# Designing an antibody Fv against the acyl carrier protein MbtL

A binder for this site on MbtL, an acyl carrier protein from Mycobacterium sp., must cover a largely nonpolar helical surface that also carries a serine and acidic side chains. The chemical problem is to exclude water from the hydrocarbon without leaving those polar groups short of partners.

Target sequence: MQTSNSESVSAALTEILRDDMNVDIRRVTRESRLIDDVGLDSVAFAVGMVAIEDRLGVALTEEDLLSCDTVGDLEAAIQAKVPSSPSGQ

Starting design: VH: EVQLVQSGAEVKKPGASVKVSCKASGYTFTKYIIHWVRQAPGQGLEWIGGIRPKNGKTKYRRKFQGRVTMTADTSTSTVYMELSSLRSEDTAVYYCTRLGWGVIYDYLDYWGQGTLVTVSS VL: DVQVTQSPSSLSASVGDRVTITCRSSQSTNPKLAKFFLSWYLHKPGKAPQLLIYGASNRASGVPDRFSGSGSGTDFTLTISSLQPEDFATYYCLQAGQPPWTFGQGTKVEIK

In silico complex, binder last:
């Protein structure tokens, strides 16, 4: 379900990073590397994957995550799978 | 082919230290965390801790905290585990093992051949 | 610490038998996540442990399809559908979802 003030995947991802993955988002940017800069480990990635599916309805695969280096890459991977695409996929 | 080759068996007296090496080959050394696991005679496997070679960051099981030090030398693709203040119950085979390249999975995909450390009076 | 208990501690079986080993953890802080960090290993005397299953159900590369894993939450199972001579070994599960990482106490599978 799209909402007018929170349809940004970026906003939802920021909340997931802060609230579910316990990331200090004050210095996080789209260019921040998920492992090297943000410091995510396997547990954090698994928590994030579940939260993304629960909140956004997007089921990322491990292959999707392996192709992500930065926060921006992860945001783009989510956006590519958000149901609001013209094809409904 | 991924290989982890460990240093040879050691015999130590109580109170001494031992340093076991683990030389990695066949993969990009700095991309994978190395863990150490031991097996005392007649016992199961026991996790000791791990090290990220890229930055040297470590995590240790609490019972070993203060007695274990893990280091990595990226120029030789070698990790080391040093255990100090040895006791007879530290007699075990010590394995280095690689944390697999999985984003959401933690598992130990390749193992060294093991190093027997015997602590006896 | 998460306690991990395997059952049985040992068993005797013949070539061709179906073997089932269970692994139960004392707690699951997030049932949806526990399976991602559960793995199974085979260990023979004088040899290094060998990964069989990761993520509760994924076979590692080169592992025969007679090995399968299942489970979630606190209860996990390794199944060998038709035991082969090379499968006589001790099997361990590992929980790696919550430090300290803990292995089950092992299940020794012996030839009858």
């Amino acid at each position: 379900m799209q909402t007018s003030n929170s349809e940004s995947v970026s906003a939802a991802l920021t909340e997931i990073l802060r609230d579910d993955m316990n990331v200090d988002i004050r210095r996080v940017t789209r260019e921040s590397r998920l492992i090297d800069d943000v410091g995510l480990d396997s547990v954090a990635f698994a928590v994030g994957m579940v939260a993304i599916e629960d909140r956004l309805g997007v089921a990322l695969t491990e292959e999707d995550l392996l192709s992500c280096d930065t926060v921006g890459d992860l945001e783009a991977a989510i956006q590519a799978k958000v149901p609001s695409s013209p094809s409904g996929q | 082919e991924v290989q982890l080759v460990q240093s040879g068996a050691e015999v130590k007296k109580p109170g001494a230290s031992v340093k076991v090496s683990c030389k990695a080959s066949g993969y990009t050394f700095t991309k994978y965390i190395i863990h150490w696991v031991r097996q005392a005679p007649g016992q199961g496997l026991e996790w000791i801790g791990g090290i990220r070679p890229k930055n040297g960051k470590t995590k240790y099981r609490r019972k070993f905290q203060g007695r274990v030090t893990m280091t990595a030398d990226t120029s030789t693709s070698t990790v080391y585990m040093e255990l100090s203040s040895l006791r007879s119950e530290d007699t075990a085979v010590y394995y280095c093992t690689r944390l697999g390249w999985g984003v959401i999975y933690d598992y130990l995909d390749y193992w060294g051949q093991g190093t027997l450390v015997t602590v006896s009076s | 610490d998460v306690q991990v208990t395997q059952s049985p501690s040992s068993l005797s079986a013949s070539v061709g038998d179906r073997v089932t080993i269970t692994c139960r953890s004392s707690q699951s802080t997030n049932p949806k996540l526990a399976k991602f960090f559960l793995s199974w290993y085979l260990h023979k005397p004088g040899k290094a442990p060998q990964l069989l299953i990761y993520g509760a159900s994924n076979r590692a590369s080169g592992v025969p399809d007679r090995f399968s894993g299942s489970g979630s939450g606190t209860d996990f199972t390794l199944t060998i559908s038709s035991l082969q001579p090379e499968d006589f070994a001790t099997y361990y599960c590992l929980q790696a979802g919550q430090p300290p990482w803990t292995f089950g106490q092992g299940t020794k599978v012996e030839i009858k």

The structures and outcomes described here all come from computational prediction, and none has been measured. The prefixes H: and L: mark the antibody's heavy and light chains, and target residues have no prefix. Numbering is sequential along each chain and follows no antibody scheme.

In the starting model, CDR-H3 lies against Phe45, Ala46, Met49, Glu62, Leu65 and Leu66, while CDR-L1 follows the helical surface from Ser42 to Asp54. Each trial makes one change to the parent sequence, meaning the best design so far, and is compared with it.

Trial 1. Changing H: lysine 59 to asparagine leaves the ranking about the same. Neither residue holds a lasting contact with the target from this CDR-H2 position, so the charge probably matters little. The parent sequence keeps lysine.

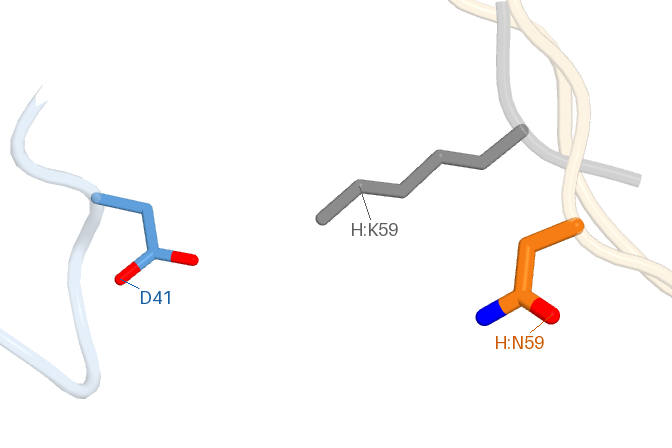
H: lysine 59 (gray) to asparagine (orange), with target residue Asp41 (blue). Here and below, any dashes link polar atoms that lie close in one sampled model; the description keeps to bonds found in a majority of the models.

Trial 2. The change of L: phenylalanine 37 to proline is disfavored by the calculation and dropped. In CDR-L1, the aromatic ring covers Ser42, Val43 and Ala46. Proline offers less surface and constrains the backbone, either of which could be responsible, but the variant cannot be placed reliably on the target.

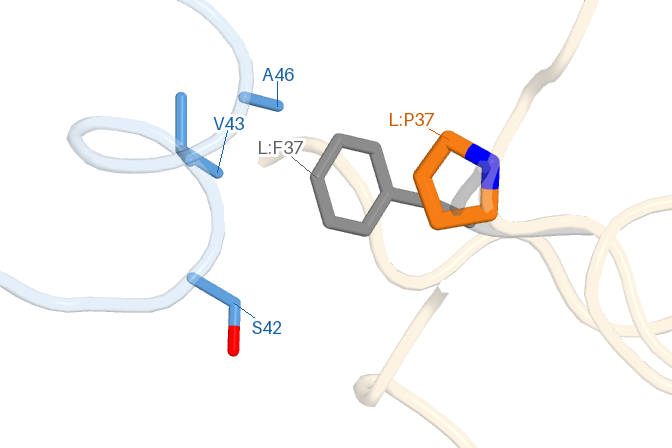
L: phenylalanine 37 to proline, superimposed on the parent's pose, with Ser42, Val43 and Ala46.

Trial 3. Changing L: glycine 97 to asparagine is computed to be roughly neutral, and glycine stays. Both residues only graze Val43 from CDR-L3, and a polar amide presumably has little to offer that hydrocarbon side chain.

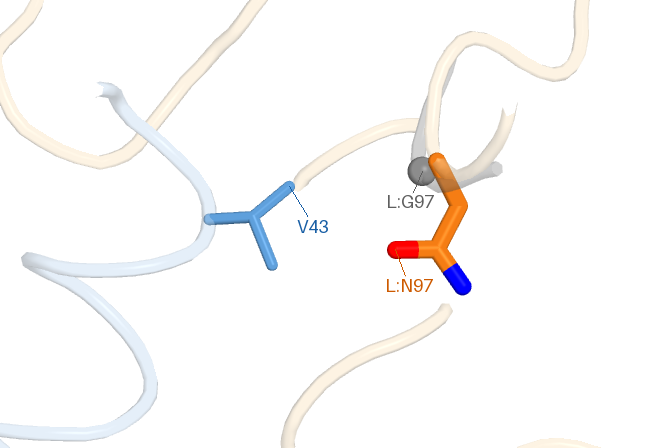
L: glycine 97 to asparagine, with Val43.

Trial 4. With H: glycine 102 changed to alanine, the design ranks lower and is set aside. This CDR-H3 glycine lightly brushes Ser42 and Glu62. The loop may need its small size or backbone freedom, although the alanine variant's placement is too uncertain to tell.

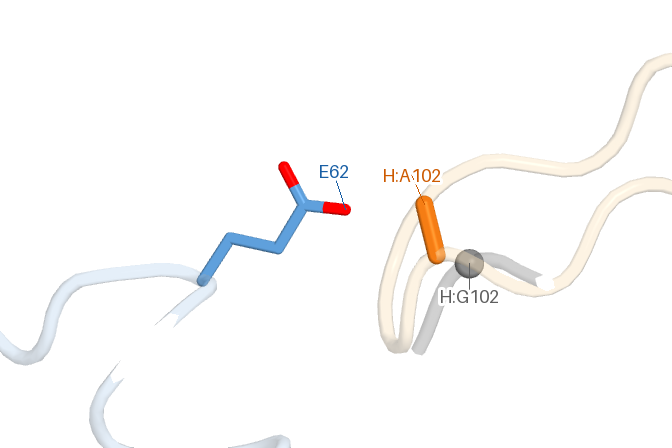
H: glycine 102 to alanine, with Glu62.

Trial 5. Changing H: lysine 54 to threonine makes little difference to the ranking and is not adopted. The lysine forms a salt bridge from CDR-H2 to Asp36, whereas threonine has no persistent contact. That ion pair therefore appears to contribute little.

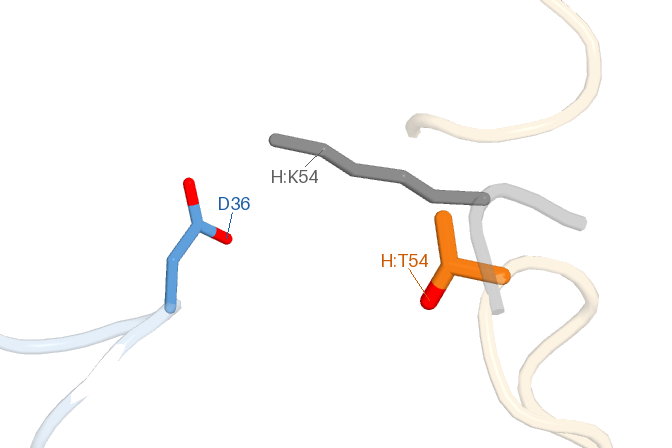
H: lysine 54 to threonine, with Asp36.

Trial 6. The change of H: valine 103 to arginine ranks far higher and enters the parent sequence. Valine, in CDR-H3, rests against Phe45, Glu62, Leu65 and Leu66, with backbone hydrogen bonds to Ser42 and Glu62. Arginine preserves these bonds and the packing on the nonpolar residues, and adds hydrogen bonds to the backbone of Leu65 and Cys68. Its neighbor H:Ile104 also gains packing and a backbone hydrogen bond with Glu62. Arginine probably suits the site because its hydrocarbon stem covers nonpolar surface while its guanidinium group reaches backbone carbonyls.

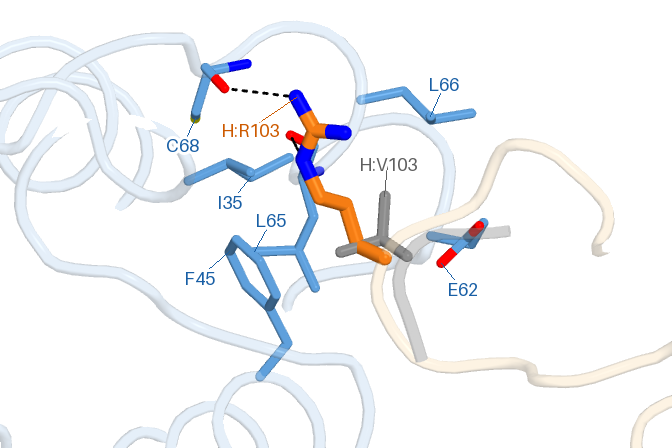
H: valine 103 to arginine, with Ile35, Phe45, Glu62, Leu65, Leu66 and Cys68.

Trial 7. Changing H: isoleucine 104 to tyrosine is computed to be unfavorable, so isoleucine remains. Both touch Phe45, Ala46, Met49 and Glu62, and tyrosine also reaches Leu65. However, the backbone bond from this position to Glu62 disappears, H:Trp101 leaves Ile35, and L:Phe36 leaves Met49. The larger ring seems to displace its surroundings.

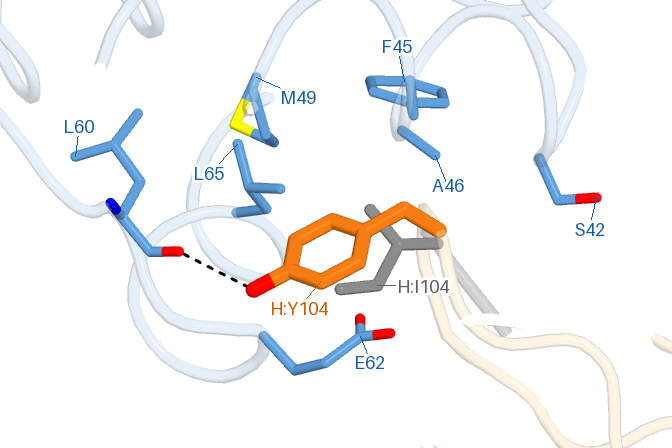
H: isoleucine 104 to tyrosine, with nearby residues including Phe45, Met49, Glu62 and Leu65.

Trial 8. The change of L: lysine 32 to leucine ranks lower and is discarded. Lysine pairs with Asp54 from CDR-L1, but leucine finds no stable partner, and H:Ile104 also loses its backbone bond to Glu62. This salt bridge appears to matter more than the one to Asp36.

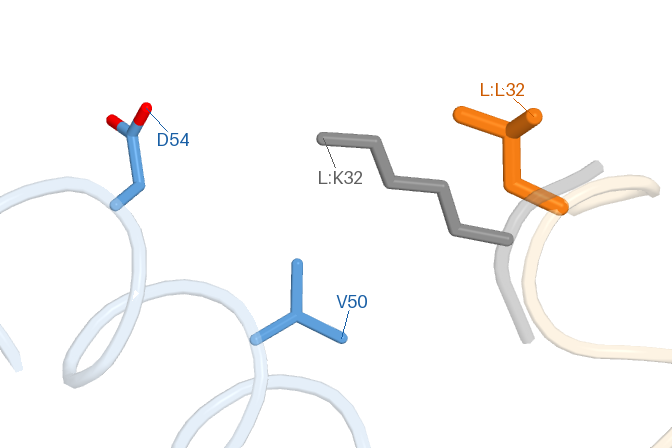
L: lysine 32 to leucine, with Val50 and Asp54.

Trial 9. Changing H: arginine 103 to histidine is strongly disfavored by the calculation, and arginine stays. The shorter, stiffer histidine probably cannot both lie along the nonpolar patch and reach the backbone of Leu65 and Cys68. The prediction gives no dependable pose in which to check this.

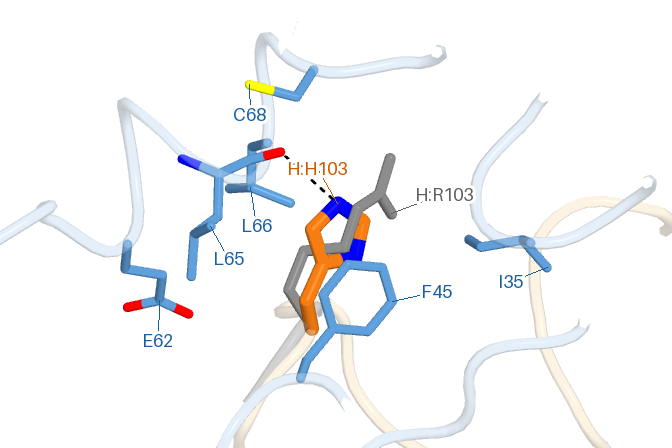
H: arginine 103 to histidine, with Ile35, Phe45, Glu62, Leu65, Leu66 and Cys68.

Trial 10. With H: isoleucine 104 changed to tryptophan, the design ranks lower, and the parent sequence stands. Tryptophan extends isoleucine's packing to Thr61 and Leu65 but forfeits the backbone bond to Glu62. H:Trp101 trades Ile35 for Leu66, H:Arg103 loses Leu66, and L:Phe36 loses Met49. As with tyrosine, the extra bulk apparently costs more nearby than it gains locally.

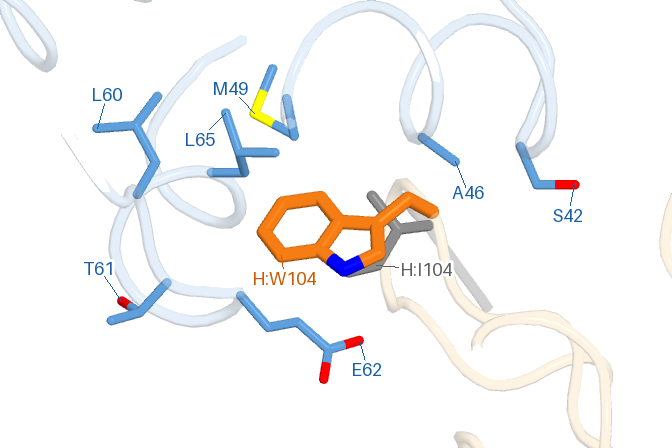
H: isoleucine 104 to tryptophan, with nearby residues including Met49, Thr61, Glu62 and Leu65.

Trial 11. Changing L: glycine 97 to methionine is favored by the calculation and carried forward. Like glycine and asparagine, methionine only skims Val43, so the contacts do not explain the gain. A flexible nonpolar side chain may simply be a better neighbor for valine.

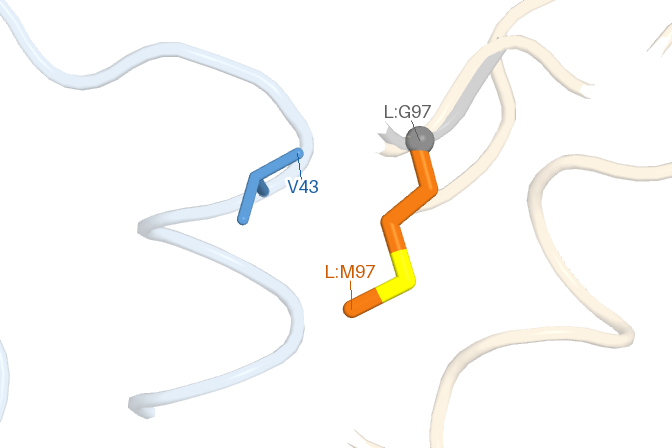
L: glycine 97 to methionine, with Val43.

Trial 12. The change of L: leucine 33 to valine ranks higher and joins the parent sequence. Both residues sit against Ala46, Val47 and Val50 from CDR-L1, but L:Met97 now settles onto Val43. The shorter side chain may let the light chain fit more closely against the helix.

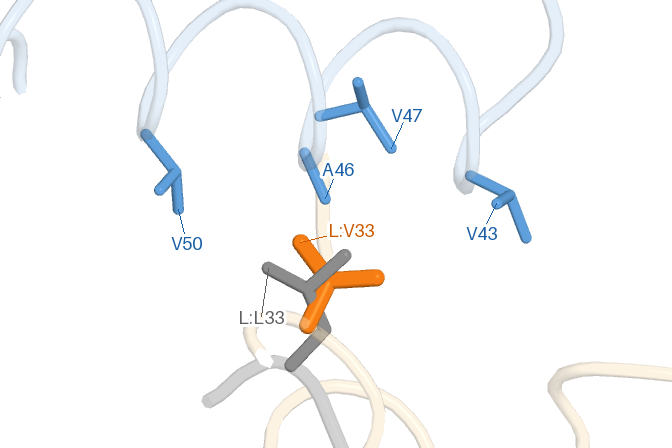
L: leucine 33 to valine, with Val43, Ala46, Val47 and Val50.

Trial 13. Changing L: valine 33 to tyrosine is computed to be unfavorable, so valine is retained. Tyrosine touches the same target residues, yet L:Lys32 loses its packing against Val50, and H:Arg103 loses its hydrogen bond to the Cys68 backbone. Bulk here probably disturbs the seating of both chains.

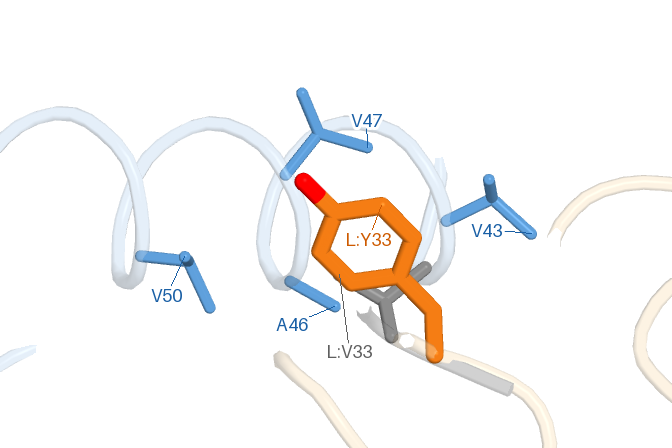
L: valine 33 to tyrosine, with Val43, Ala46, Val47 and Val50.

Trial 14. With H: arginine 103 changed to leucine, the design ranks lower and is not kept. Leucine maintains the backbone bonds to Ser42 and Glu62 and still covers Phe45, Leu65 and Leu66. Its side chain cannot hydrogen bond to Leu65 or Cys68, which suggests that arginine's polar tip accounts for part of its advantage.

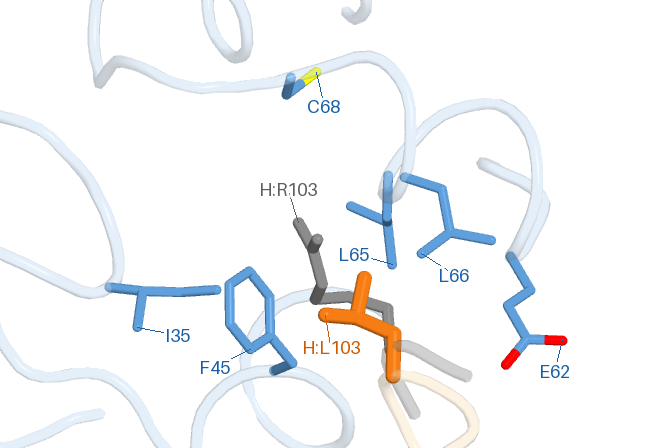
H: arginine 103 to leucine, with Ile35, Phe45, Glu62, Leu65, Leu66 and Cys68.

Trial 15. The change of H: glycine 102 to isoleucine ranks far lower, and glycine remains. Where glycine brushes Ser42, Glu62 and Leu66, isoleucine presses on Leu66. H:Trp101 gains contact with Ile35, L:Phe36 meets Ala46, and H:Tyr105 forms a hydrogen bond to Glu62. Both H:Arg103 and H:Ile104, however, lose their backbone bonds to Glu62. Together with the alanine result, this suggests that the loop's shape depends on glycine and matters more than the added contacts.

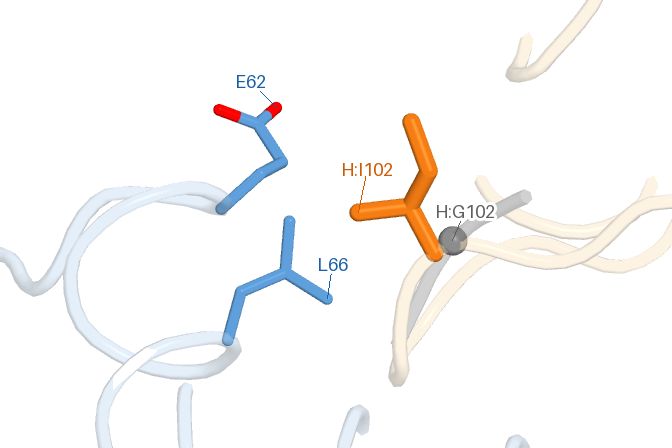
H: glycine 102 to isoleucine, with Glu62 and Leu66.

Trial 16. Changing L: lysine 32 to tryptophan is disfavored by the calculation and dropped. Tryptophan lies against Val50, as lysine does, but cannot form the salt bridge to Asp54. Since leucine also ranks lower here, the missing charge is the likely cause.

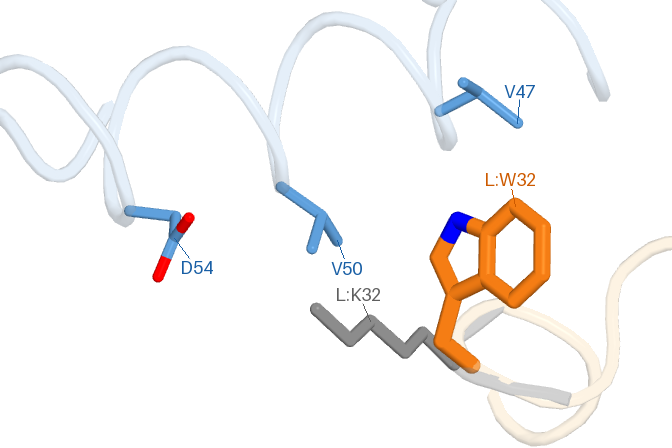
L: lysine 32 to tryptophan, with Val47, Val50 and Asp54.

Trial 17. The change of L: valine 33 to aspartate is computed to be highly unfavorable, and valine stays. Aspartate retains contact with Val47 but loses Ala46 and Val50. A carboxylate is costly to remove from water, and this nonpolar patch presumably offers it nothing in return.

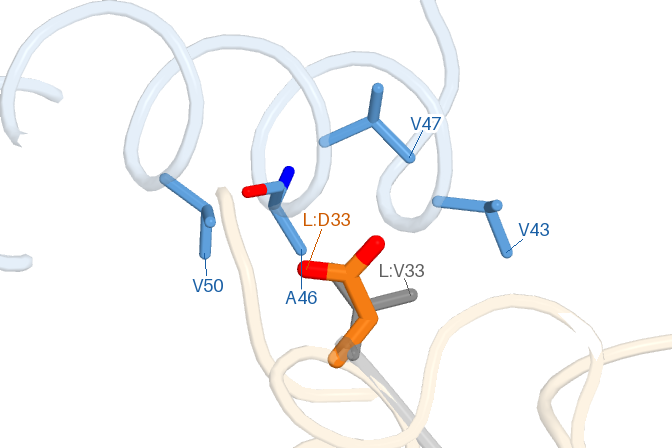
L: valine 33 to aspartate, with Val43, Ala46, Val47 and Val50.

The best design overall combines H: valine 103 to arginine, L: glycine 97 to methionine and L: leucine 33 to valine. It ranks far higher than the start, and its interface is predicted with moderate confidence.

Final design: VH: EVQLVQSGAEVKKPGASVKVSCKASGYTFTKYIIHWVRQAPGQGLEWIGGIRPKNGKTKYRRKFQGRVTMTADTSTSTVYMELSSLRSEDTAVYYCTRLGWGRIYDYLDYWGQGTLVTVSS VL: DVQVTQSPSSLSASVGDRVTITCRSSQSTNPKVAKFFLSWYLHKPGKAPQLLIYGASNRASGVPDRFSGSGSGTDFTLTISSLQPEDFATYYCLQAMQPPWTFGQGTKVEIK

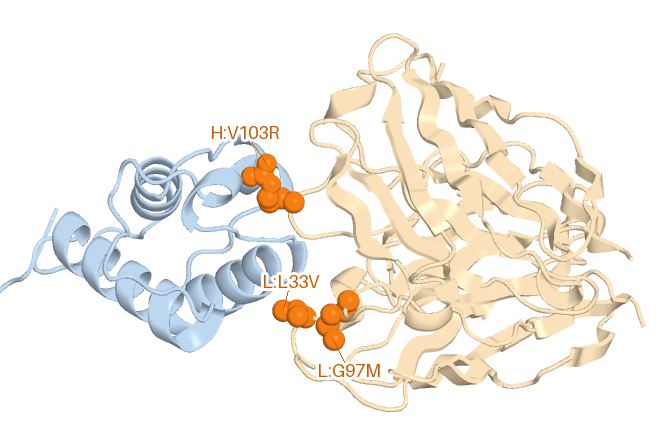
The final complex, with the target in pale blue, the binder in pale orange and the side chains that differ from the start as orange spheres.

Against this target, the predictions favor an interface carried by CDR-H3 and CDR-L1. In the heavy chain, they favor H:Arg103, which combines nonpolar packing with hydrogen bonds to the target backbone, flanked by the small H:Gly102 and the aliphatic H:Ile104. In the light chain, they favor the positive L:Lys32 opposite Asp54, the compact nonpolar L:Val33 against Ala46, Val47 and Val50, and L:Met97 from CDR-L3 beside Val43. L:Phe37 supplies an aromatic cover for the helix. H:Tyr105, H:Asp106 and L:Phe36 also make modelled contacts, although no trial tests them.

The predictions disfavor adding a side chain at H:Gly102, replacing H:Arg103 with a shorter residue, removing the charge of L:Lys32 and putting proline in place of L:Phe37. They also count against large aromatic rings in place of H:Ile104 or L:Val33, and strongly against a negative charge in place of that valine.